# Reading a nanobody interface on an Ltp-like lipoprotein

The surface this nanobody covers is a patch of short helices and connecting loops, where exposed aromatic rings and methionines lie among glutamines and aspartates. It belongs to a putative host cell surface-exposed lipoprotein from Pseudomonadota that contains an Ltp-like helix-turn-helix region. All structures and binding effects here are model predictions, so experiments might show something different.

Target sequence: MKILKLVMMITLFAATPTWAESLTGPQNNAVRSANLYLSMQGFSRSGLIQQLSSDFGDGYEVADATVAVDSLDIDWNKQAAKSAQQYLNMMGFSCQGLIEQLSSSAGDWYTESQATYGARQAGAC

Starting nanobody: QLQLVESGGGLVQAGGSMRLSCAASRNFFLPSMGWHRQAPGKQRELVAKITLVQTSYADSVKGRFTISRDNTKNTVYLQMNSLKVEDTAVYYCAAKVLSSPLLYWGQGTQVTVSS

The predicted pose of the binder on its target:
């Protein structure tokens, strides 16, 4: 995705808005909210969007929350490691158990590869 | 497992006040906490929620109910003032844990408002 944006910037469109979009007011507010949550704990991409957009969360439009989260260039592997460490600070997990907690649809919504990275970095694997 | 334990329900006269409390059994980060209620024969509905960013209320309780939280105790409170008979319901505490999209639920506490 970033590479495609850079490729479009190299073209002869001298004043083109580089497929990098200006954030709207609501999207800027969603960025501020996202950064607050990220300062407190690790979040998966889907989990952070859901926290910002759900009725029991902050009620941003899903599209605005998505644009906001994607604008931040978050390292989701590092987020998984942070979440893994937070779980291990609270309770014990086997390697497989922590991967499942981080990646399942009933858990934290990391991809399996992110969850595996996080569990290894935190020392459960 | 996370458990949510409600307290403070009971019988109250219309126009009265009541304070509900809900404590989480573990010291997880809870990005959202709140209260739902279910009246007899009705669907469970959101009453109030609190996040790190904001609070929000159902239109039917705005100005009468106040949600607050003590983040150091993972406890959420619902102050209910100017109670009406239509506020009679089972009130359920709810929370989100870490990055999970799932809501965790308390077992509920009955609030009965008599005329």
């Amino acid at each position: 995705m970033k590479i495609l944006k850079l490729v479009m910037m190299i073209t002869l469109f001298a004043a083109t808005p580089t497929w990098a979009e200006s954030l709207t007011g609501p999207q800027n507010n969603a960025v501020r909210s996202a950064n607050l949550y990220l300062s407190m704990q690790g979040f998966s991409r889907s989990g952070l969007i859901q926290q910002l957009s759900s009725d029991f969360g902050d009620g941003y439009e899903v599209a605005d929350a998505t644009v906001a989260v994607d604008s931040l260039d978050i390292d989701w592997n590092k987020q998984a490691a942070k979440s893994a460490q937070q779980y291990l600070n609270m309770m014990g997990f086997s390697c497989q158990g922590l991967i499942e907690q981080l990646s399942s649809s009933a858990g934290d919504w990391y991809t399996e590869s992110q969850a595996t990275y996080g569990a290894r970095q935190a020392g459960a694997c | 497992q996370l458990q949510l334990v409600e307290s403070g329900g009971g019988l109250v006269q219309a126009g009265g006040s009541m304070r509900l409390s809900c404590a989480a059994s573990r010291n997880f980060f809870l990005p959202s906490m709140g209260w739902h209620r279910q009246a007899p024969g009705k669907q469970r509905e959101l009453v109030a929620k609190i996040t790190l960013v904001q609070t929000s209320y159902a239109d039917s309780v705005k100005g009468r109910f106040t949600i607050s939280r003590d983040n150091t105790k993972n406890t959420v409170y619902l102050q209910m003032n100017s109670l009406k008979v239509e506020d009679t319901a089972v009130y359920y505490c709810a929370a989100k844990v870490l990055s999970s999209p799932l809501l965790y639920w308390g077992q509920g506490t009955q609030v009965t408002v008599s005329s």

Numbering runs sequentially along each chain, without an antibody scheme. Target residues are always marked as such, and all others belong to the binder. Each candidate is made from and compared with the template, meaning the best design so far.

## Where CDR1 and CDR3 meet the target

Judged against the starting template, P31S with G34L and Q54R confers greatly diminished predicted binding. In CDR1, P31 nestles against target Y37, F43 and Q51, and G34 grazes target F56. Q54 in CDR2 hydrogen-bonds to the backbone of target D58. The candidate has no reliable pose, so lost proline packing, crowding by leucine and the new charge all remain possible causes.

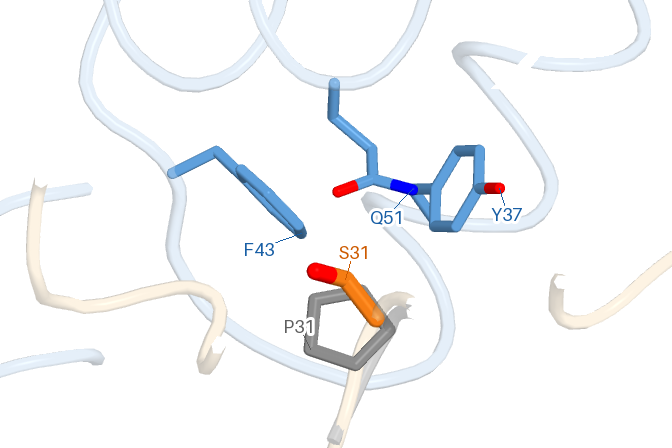
P31S is shown with the candidate laid onto the template's pose, the old side chain in gray, the new one in orange, and target Y37, F43 and Q51 in blue. These views use one predicted model apiece and draw its polar contacts as dashes; some don't hold up in repeat predictions, and the text doesn't count them.

Per the model, S99D probably lowers affinity sharply. S99 in CDR3 tucks against target F43 and D108, hydrogen-bonding to target S44 and the backbone of target D108. Aspartate's placement is uncertain, but putting a carboxylate beside another acid plausibly causes repulsion.

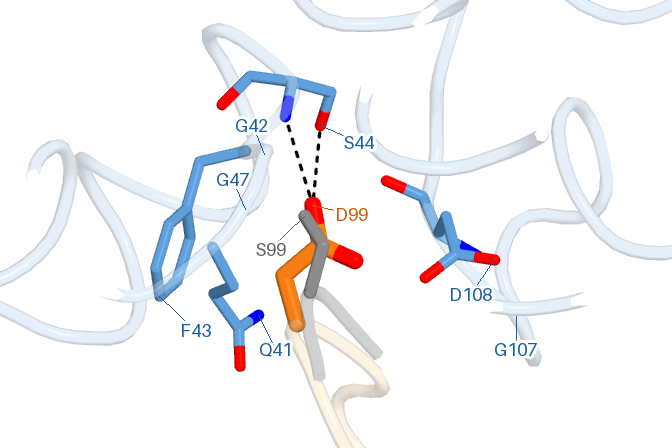
S99D is shown with target F43, S44, G107 and D108.

When you put R26K, S99R and S100N into the binder, predicted affinity falls steeply. R26 in CDR1 rests on target M91, while S100 extends the hydrogen bonding of S99 to the backbone of target A106 and G107. No dependable complex emerges. A positive charge near target D108 sounds attractive, but longer side chains may not fit where the serines do.

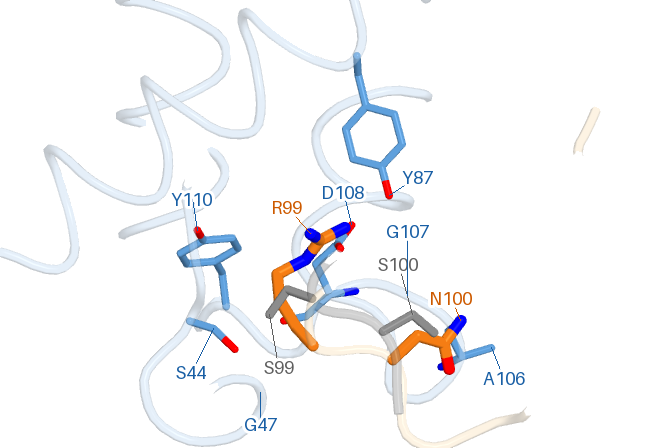
S99R and S100N are laid onto the template's pose beside target S44, A106, G107 and D108.

Combining F28D, P31H and P101W greatly weakens modelled binding. F28 in CDR1 covers a hydrophobic patch of target Y87, M90 and M91, and P101 in CDR3 leans on target Q50 and W109. The new contacts are unresolved. Aspartate seems a poor match for that patch, though replacing either proline with an aromatic ring could also hurt.

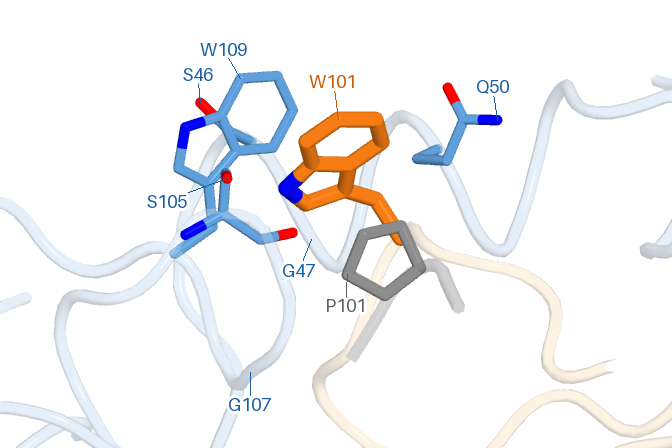
P101W is shown with target G47, Q50, S105 and W109.

Predicted binding by the F29L, P31Y and M33T candidate trails far behind the template's. These edits all lie in CDR1, where F29 lies across target Y37, M40 and Q41, and M33 only brushes target F56. Tyrosine may overfill the niche of P31, but without a trustworthy pose or separate edits, that is a guess.

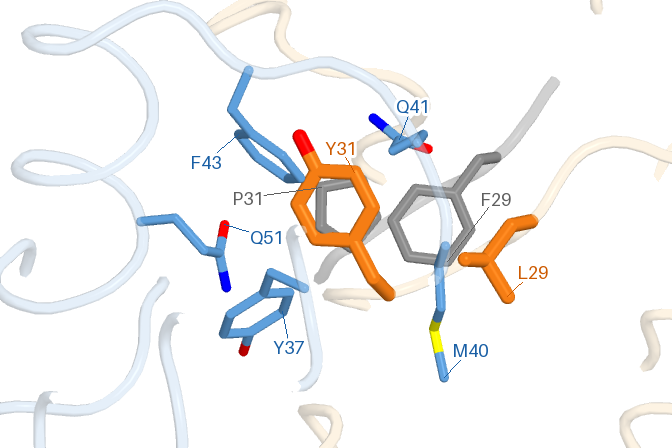
P31Y and F29L are shown with target Y37, M40, Q41, F43 and Q51.

## The target's Q50 to D58 stretch and its neighbours

Against the template, K96T with S99Y and P101S confers diminished computed binding. In CDR3, T96 still touches target F56 but loses lysine's hydrogen bonds to target Q50 and Q51, presumably for lack of reach. Y99 trades target S44 for the backbone of target A106, and S101 gives up the packing on target W109. Neighbouring S100 also loses hydrogen bonds, so the cost may be spread along the loop.

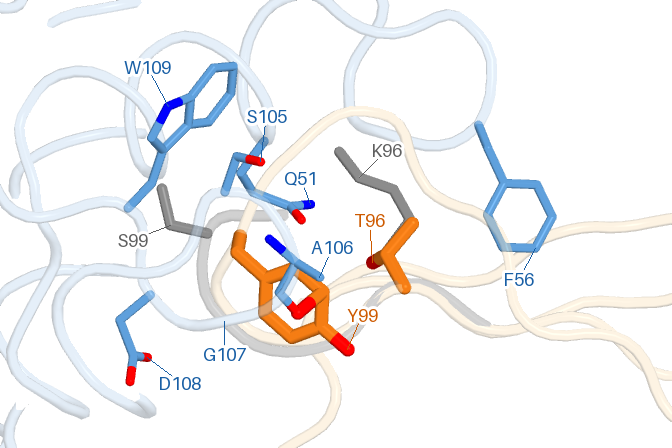
S99Y and K96T are shown with target Q51, F56, A106 and D108, with the old binder laid onto the new pose.

According to the model, S32N probably lowers affinity by a wide margin. S32 in CDR1 hydrogen-bonds to target Q51 and the backbone of target F56. The candidate cannot be placed with confidence. Since asparagine is also polar, the likely problem is its size or bonding geometry.

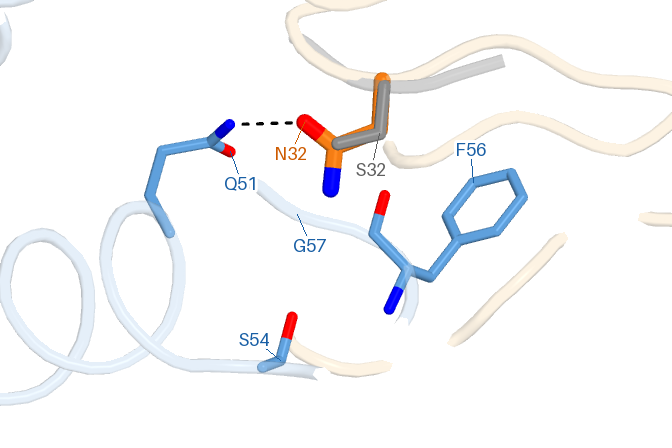
S32N is shown with target Q51, S54, F56 and G57.

Put Q54A into the binder and expected affinity falls. Glutamine's hydrogen bond to the backbone of target D58 disappears, and alanine finds no steady partner. Elsewhere, S99 gains a bond to target D108 but loses one to the backbone of target S44, while R26 leaves target M91 and V53 leaves target Y37. Q54 may therefore help seat the whole binder.

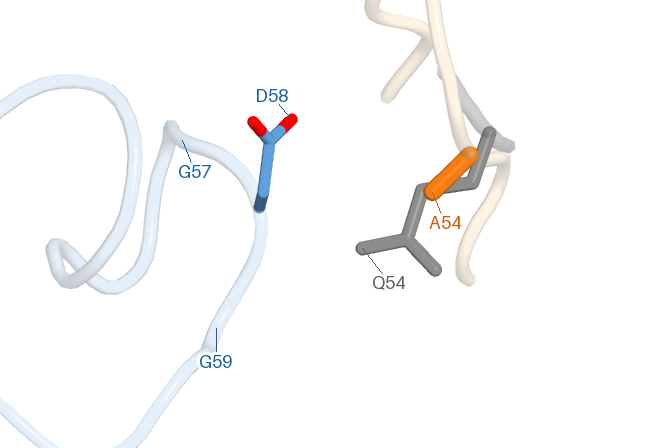
Q54A is shown with target G57, D58 and G59.

Together, L52G, L98G and P101G severely weaken predicted binding. L52 in CDR2 sits against target L36 and Y37, and L98 in CDR3 against target Q41 and Y87. No clear pose is found. Glycines remove packing surface and loosen loops, but this combination cannot tell us which position suffers.

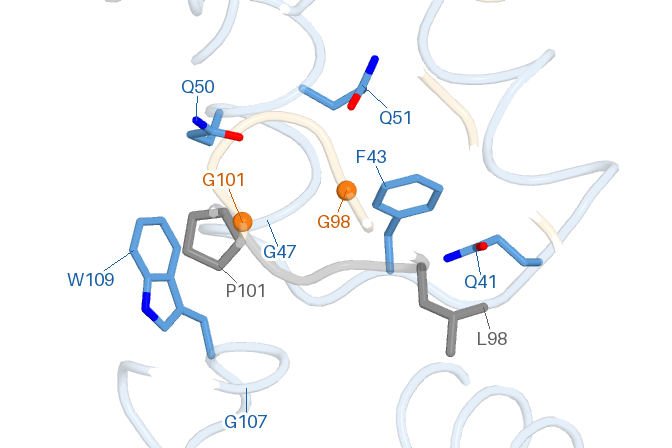
L98G and P101G are laid onto the template's pose near target Q41, F43, Q50 and W109.

Modelled binding by the S32R candidate falls far short of the template's. Its contacts are uncertain, but arginine is much longer than the serine that bridges target Q51 and F56. Taken with asparagine, it suggests a tight space suited to a small hydroxyl.

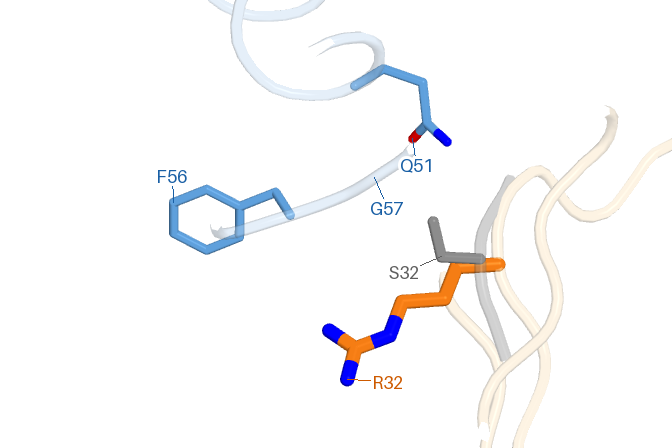
S32R is shown with target Q51, F56 and G57.

## Around target Y37 and Q41

Judged against the template, L98T confers essentially no change in predicted binding, and it is not carried forward. Leucine's packing against target Q41 and Y87 gives way to a hydrogen bond from threonine to target D108. Either the exchange is even, or leucine contributes little.

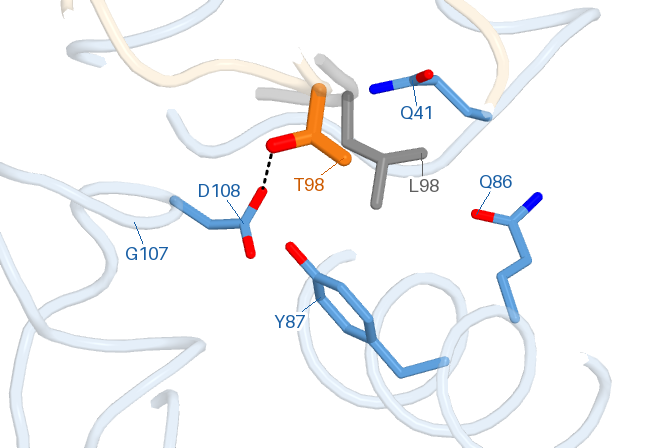
L98T is shown with target Q41, Q86, Y87 and D108.

Per the model, L98D probably lowers affinity drastically. There is no reliable pose to inspect, but threonine shows that polarity is tolerated here. As with S99D, the likelier trouble is a negative charge near target D108.

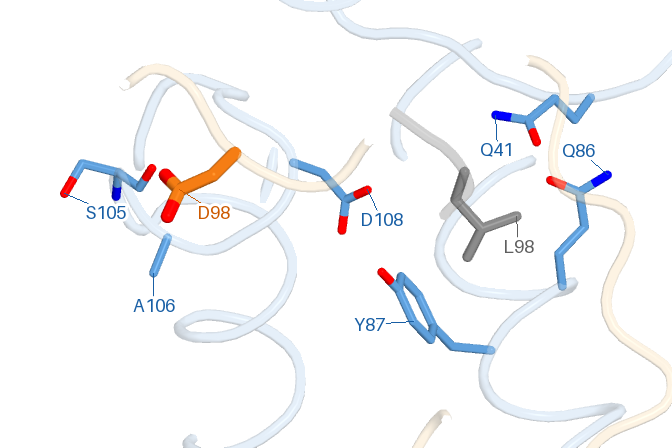
L98D is laid onto the template's pose beside target Q41, Q86, Y87 and D108.

When you introduce F29Q, M33L and L52I, predicted affinity rises, and this candidate becomes the template. Q29 keeps only the contact with target Q41, while I52 adds target M40 to its packing on target L36 and Y37. L33 still just skims target F56, and a few CDR3 contacts drop away. Position 52 may be taking over hydrophobic surface that F29 vacates, but no single edit can be credited.

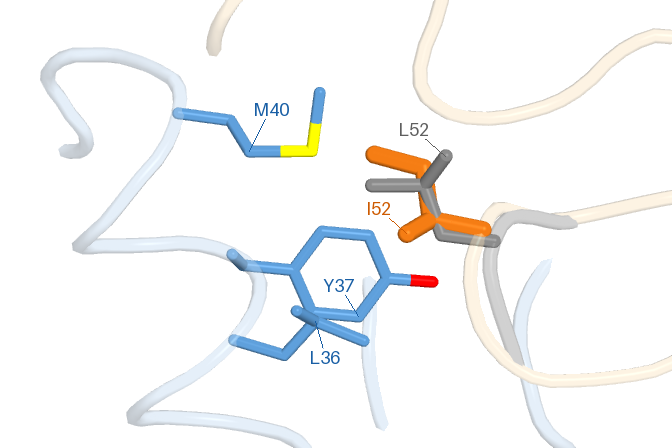
L52I is shown with target L36, Y37 and M40.

The combination of S32F, K96H and S100R strongly weakens computed binding. In the template, S32 and K96 both hydrogen-bond to target Q51 and flank target F56, while S100 bonds to the backbone of target G107. The candidate has no convincing pose. Its result fits a size limit at position 32, although the other edits may contribute.

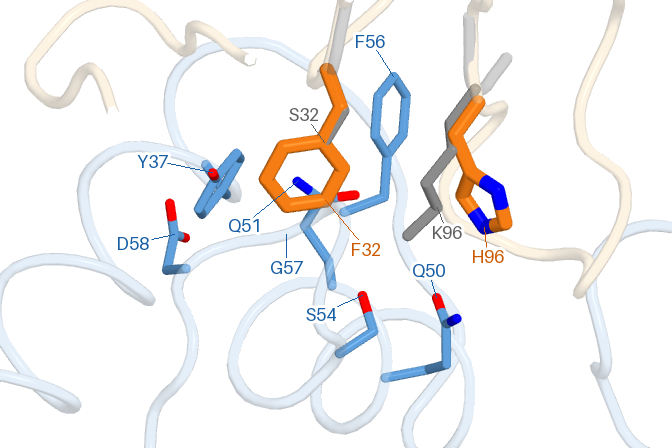
S32F and K96H are laid onto the template's pose near target Q50, Q51, F56 and G57.

Predicted binding by the I52Y candidate surpasses the template's, so the edit is carried forward. Tyrosine gives up target L36, keeps target Y37 and M40, and both touches and hydrogen-bonds to target Q41. P31 also gains contact with target Q41, and S100 regains its bond to the backbone of target A106. A ring tipped with a hydroxyl seems well matched to this hydrophobic patch with a polar rim.

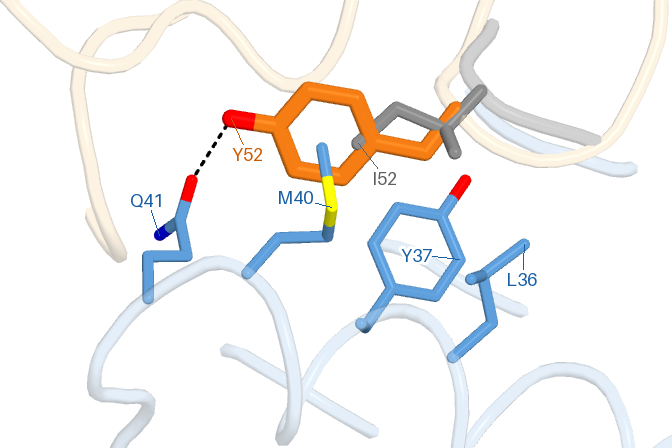
I52Y is shown with target L36, Y37, M40 and Q41.

Compared with that template, L98G confers improved modelled binding and is also kept. Leucine here touches target Q86 and Y87, while its backbone hydrogen-bonds to target Q41. Glycine retains only the backbone bond, and Q29 now reaches target Q86. The contacts alone do not explain the gain, though glycine may let the loop settle with less strain. The earlier triple-glycine result may thus reflect its other edits or its different template.

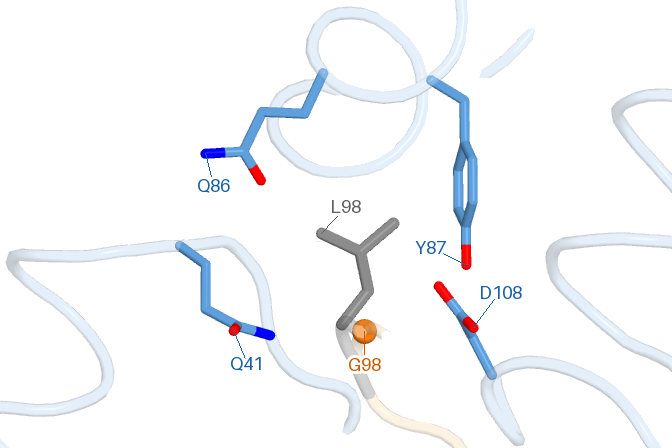
L98G is shown with target Q41, Q86, Y87 and D108.

## CDR3 and the pocket around target F56

The model suggests that A94L with P101I and L103M probably lowers affinity a great deal. In CDR3, positions 94 and 103 still touch target F56, and I101 keeps proline's partners while adding target S105. However, S99 swaps its hydrogen bonds to target S44 for new ones to target D108, and Q29 leaves target Q86. Extra bulk or the loss of proline's rigidity may shift the loop.

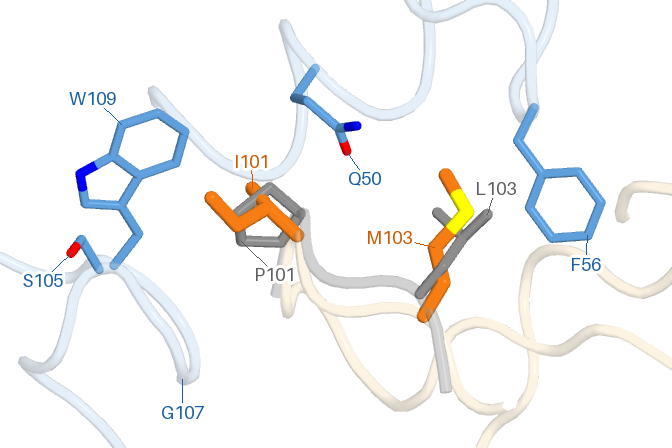
P101I and L103M are shown with target Q50, F56, S105 and W109.

With S99F in the binder, expected affinity drops steeply. The ring lies against target G42, F43, G47 and D108, but has no hydroxyl to bond with target S44. Both P31 and G98 lose their hold on target Q41. Broader packing and new backbone bonds to target G107 apparently cannot replace serine's compact polar fit.

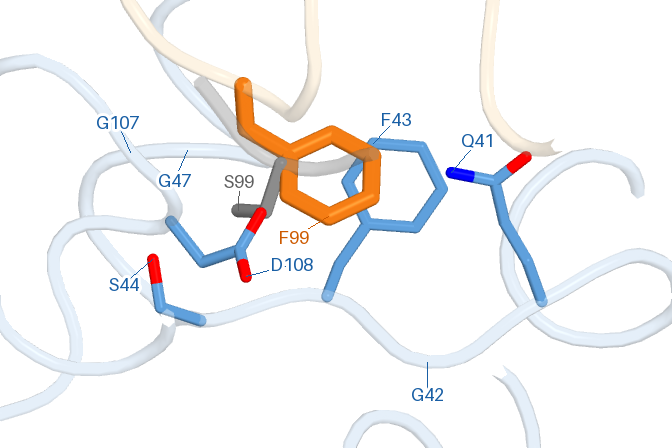
S99F is shown with target G42, F43, S44, G47 and D108.

Introducing N27F, S32L and K49N greatly weakens predicted binding. N27 in CDR1 scarcely reaches target M90, whereas K49 in CDR2 lies along target F56 and hydrogen-bonds to the backbone of target D55 and G57. The new arrangement is uncertain. Leucine lacks the hydroxyl of S32, and asparagine may be too short to stand in for lysine.

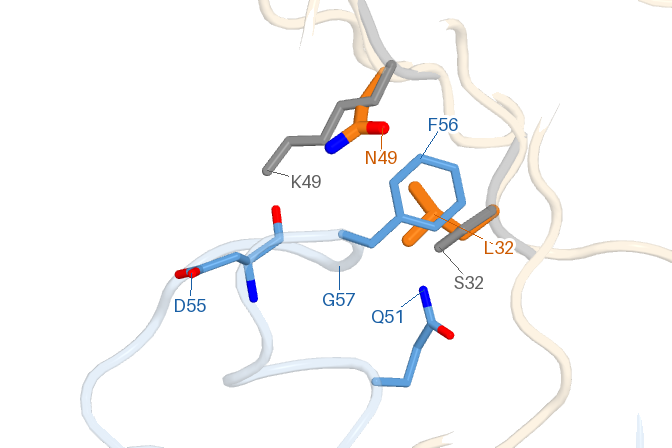
S32L and K49N are laid onto the template's pose beside target Q51, D55, F56 and G57.

## The interface as a whole

The best design overall carries F29Q, M33L, L52Y and L98G, and its predicted binding is far better than that of the starting nanobody.

Its sequence: QLQLVESGGGLVQAGGSMRLSCAASRNFQLPSLGWHRQAPGKQRELVAKITYVQTSYADSVKGRFTISRDNTKNTVYLQMNSLKVEDTAVYYCAAKVGSSPLLYWGQGTQVTVSS

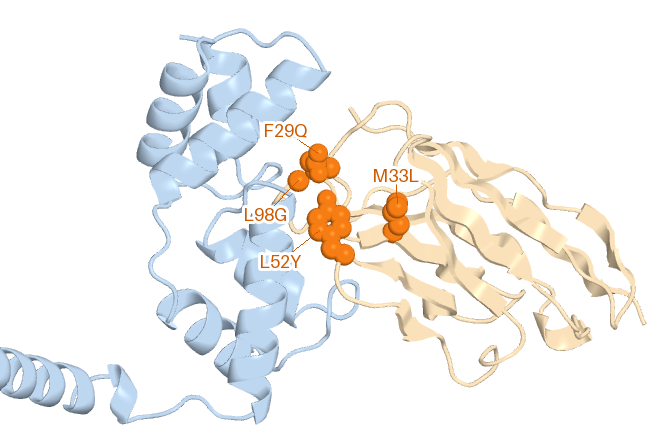
The whole final complex is shown with the target in pale blue, the binder in pale orange, and the side chains that differ from the start as orange spheres.

The predictions favor a binder that encloses target F56 with S32, K49, A94, K96, L103 and the framework residues H36 and L46. Around that pocket, they favor a small hydroxyl at 32 and a glutamine at 54 that reaches the backbone of target D58. The long lysines at 49 and 96, the prolines at 31 and 101, and the aromatic F28 also look worth keeping, though they are only changed alongside other edits.

Toward target Y37, M40 and Q41, the preferred residue is tyrosine at 52, in a background with Q29 and L33. In CDR3, the predictions favor small residues: glycine at 98, serine at 99 to bond with target S44, and probably serine at 100. They argue against acidic side chains near target D108, larger residues at 32 or 99, and extra packing that comes at the expense of those serines' hydrogen bonds.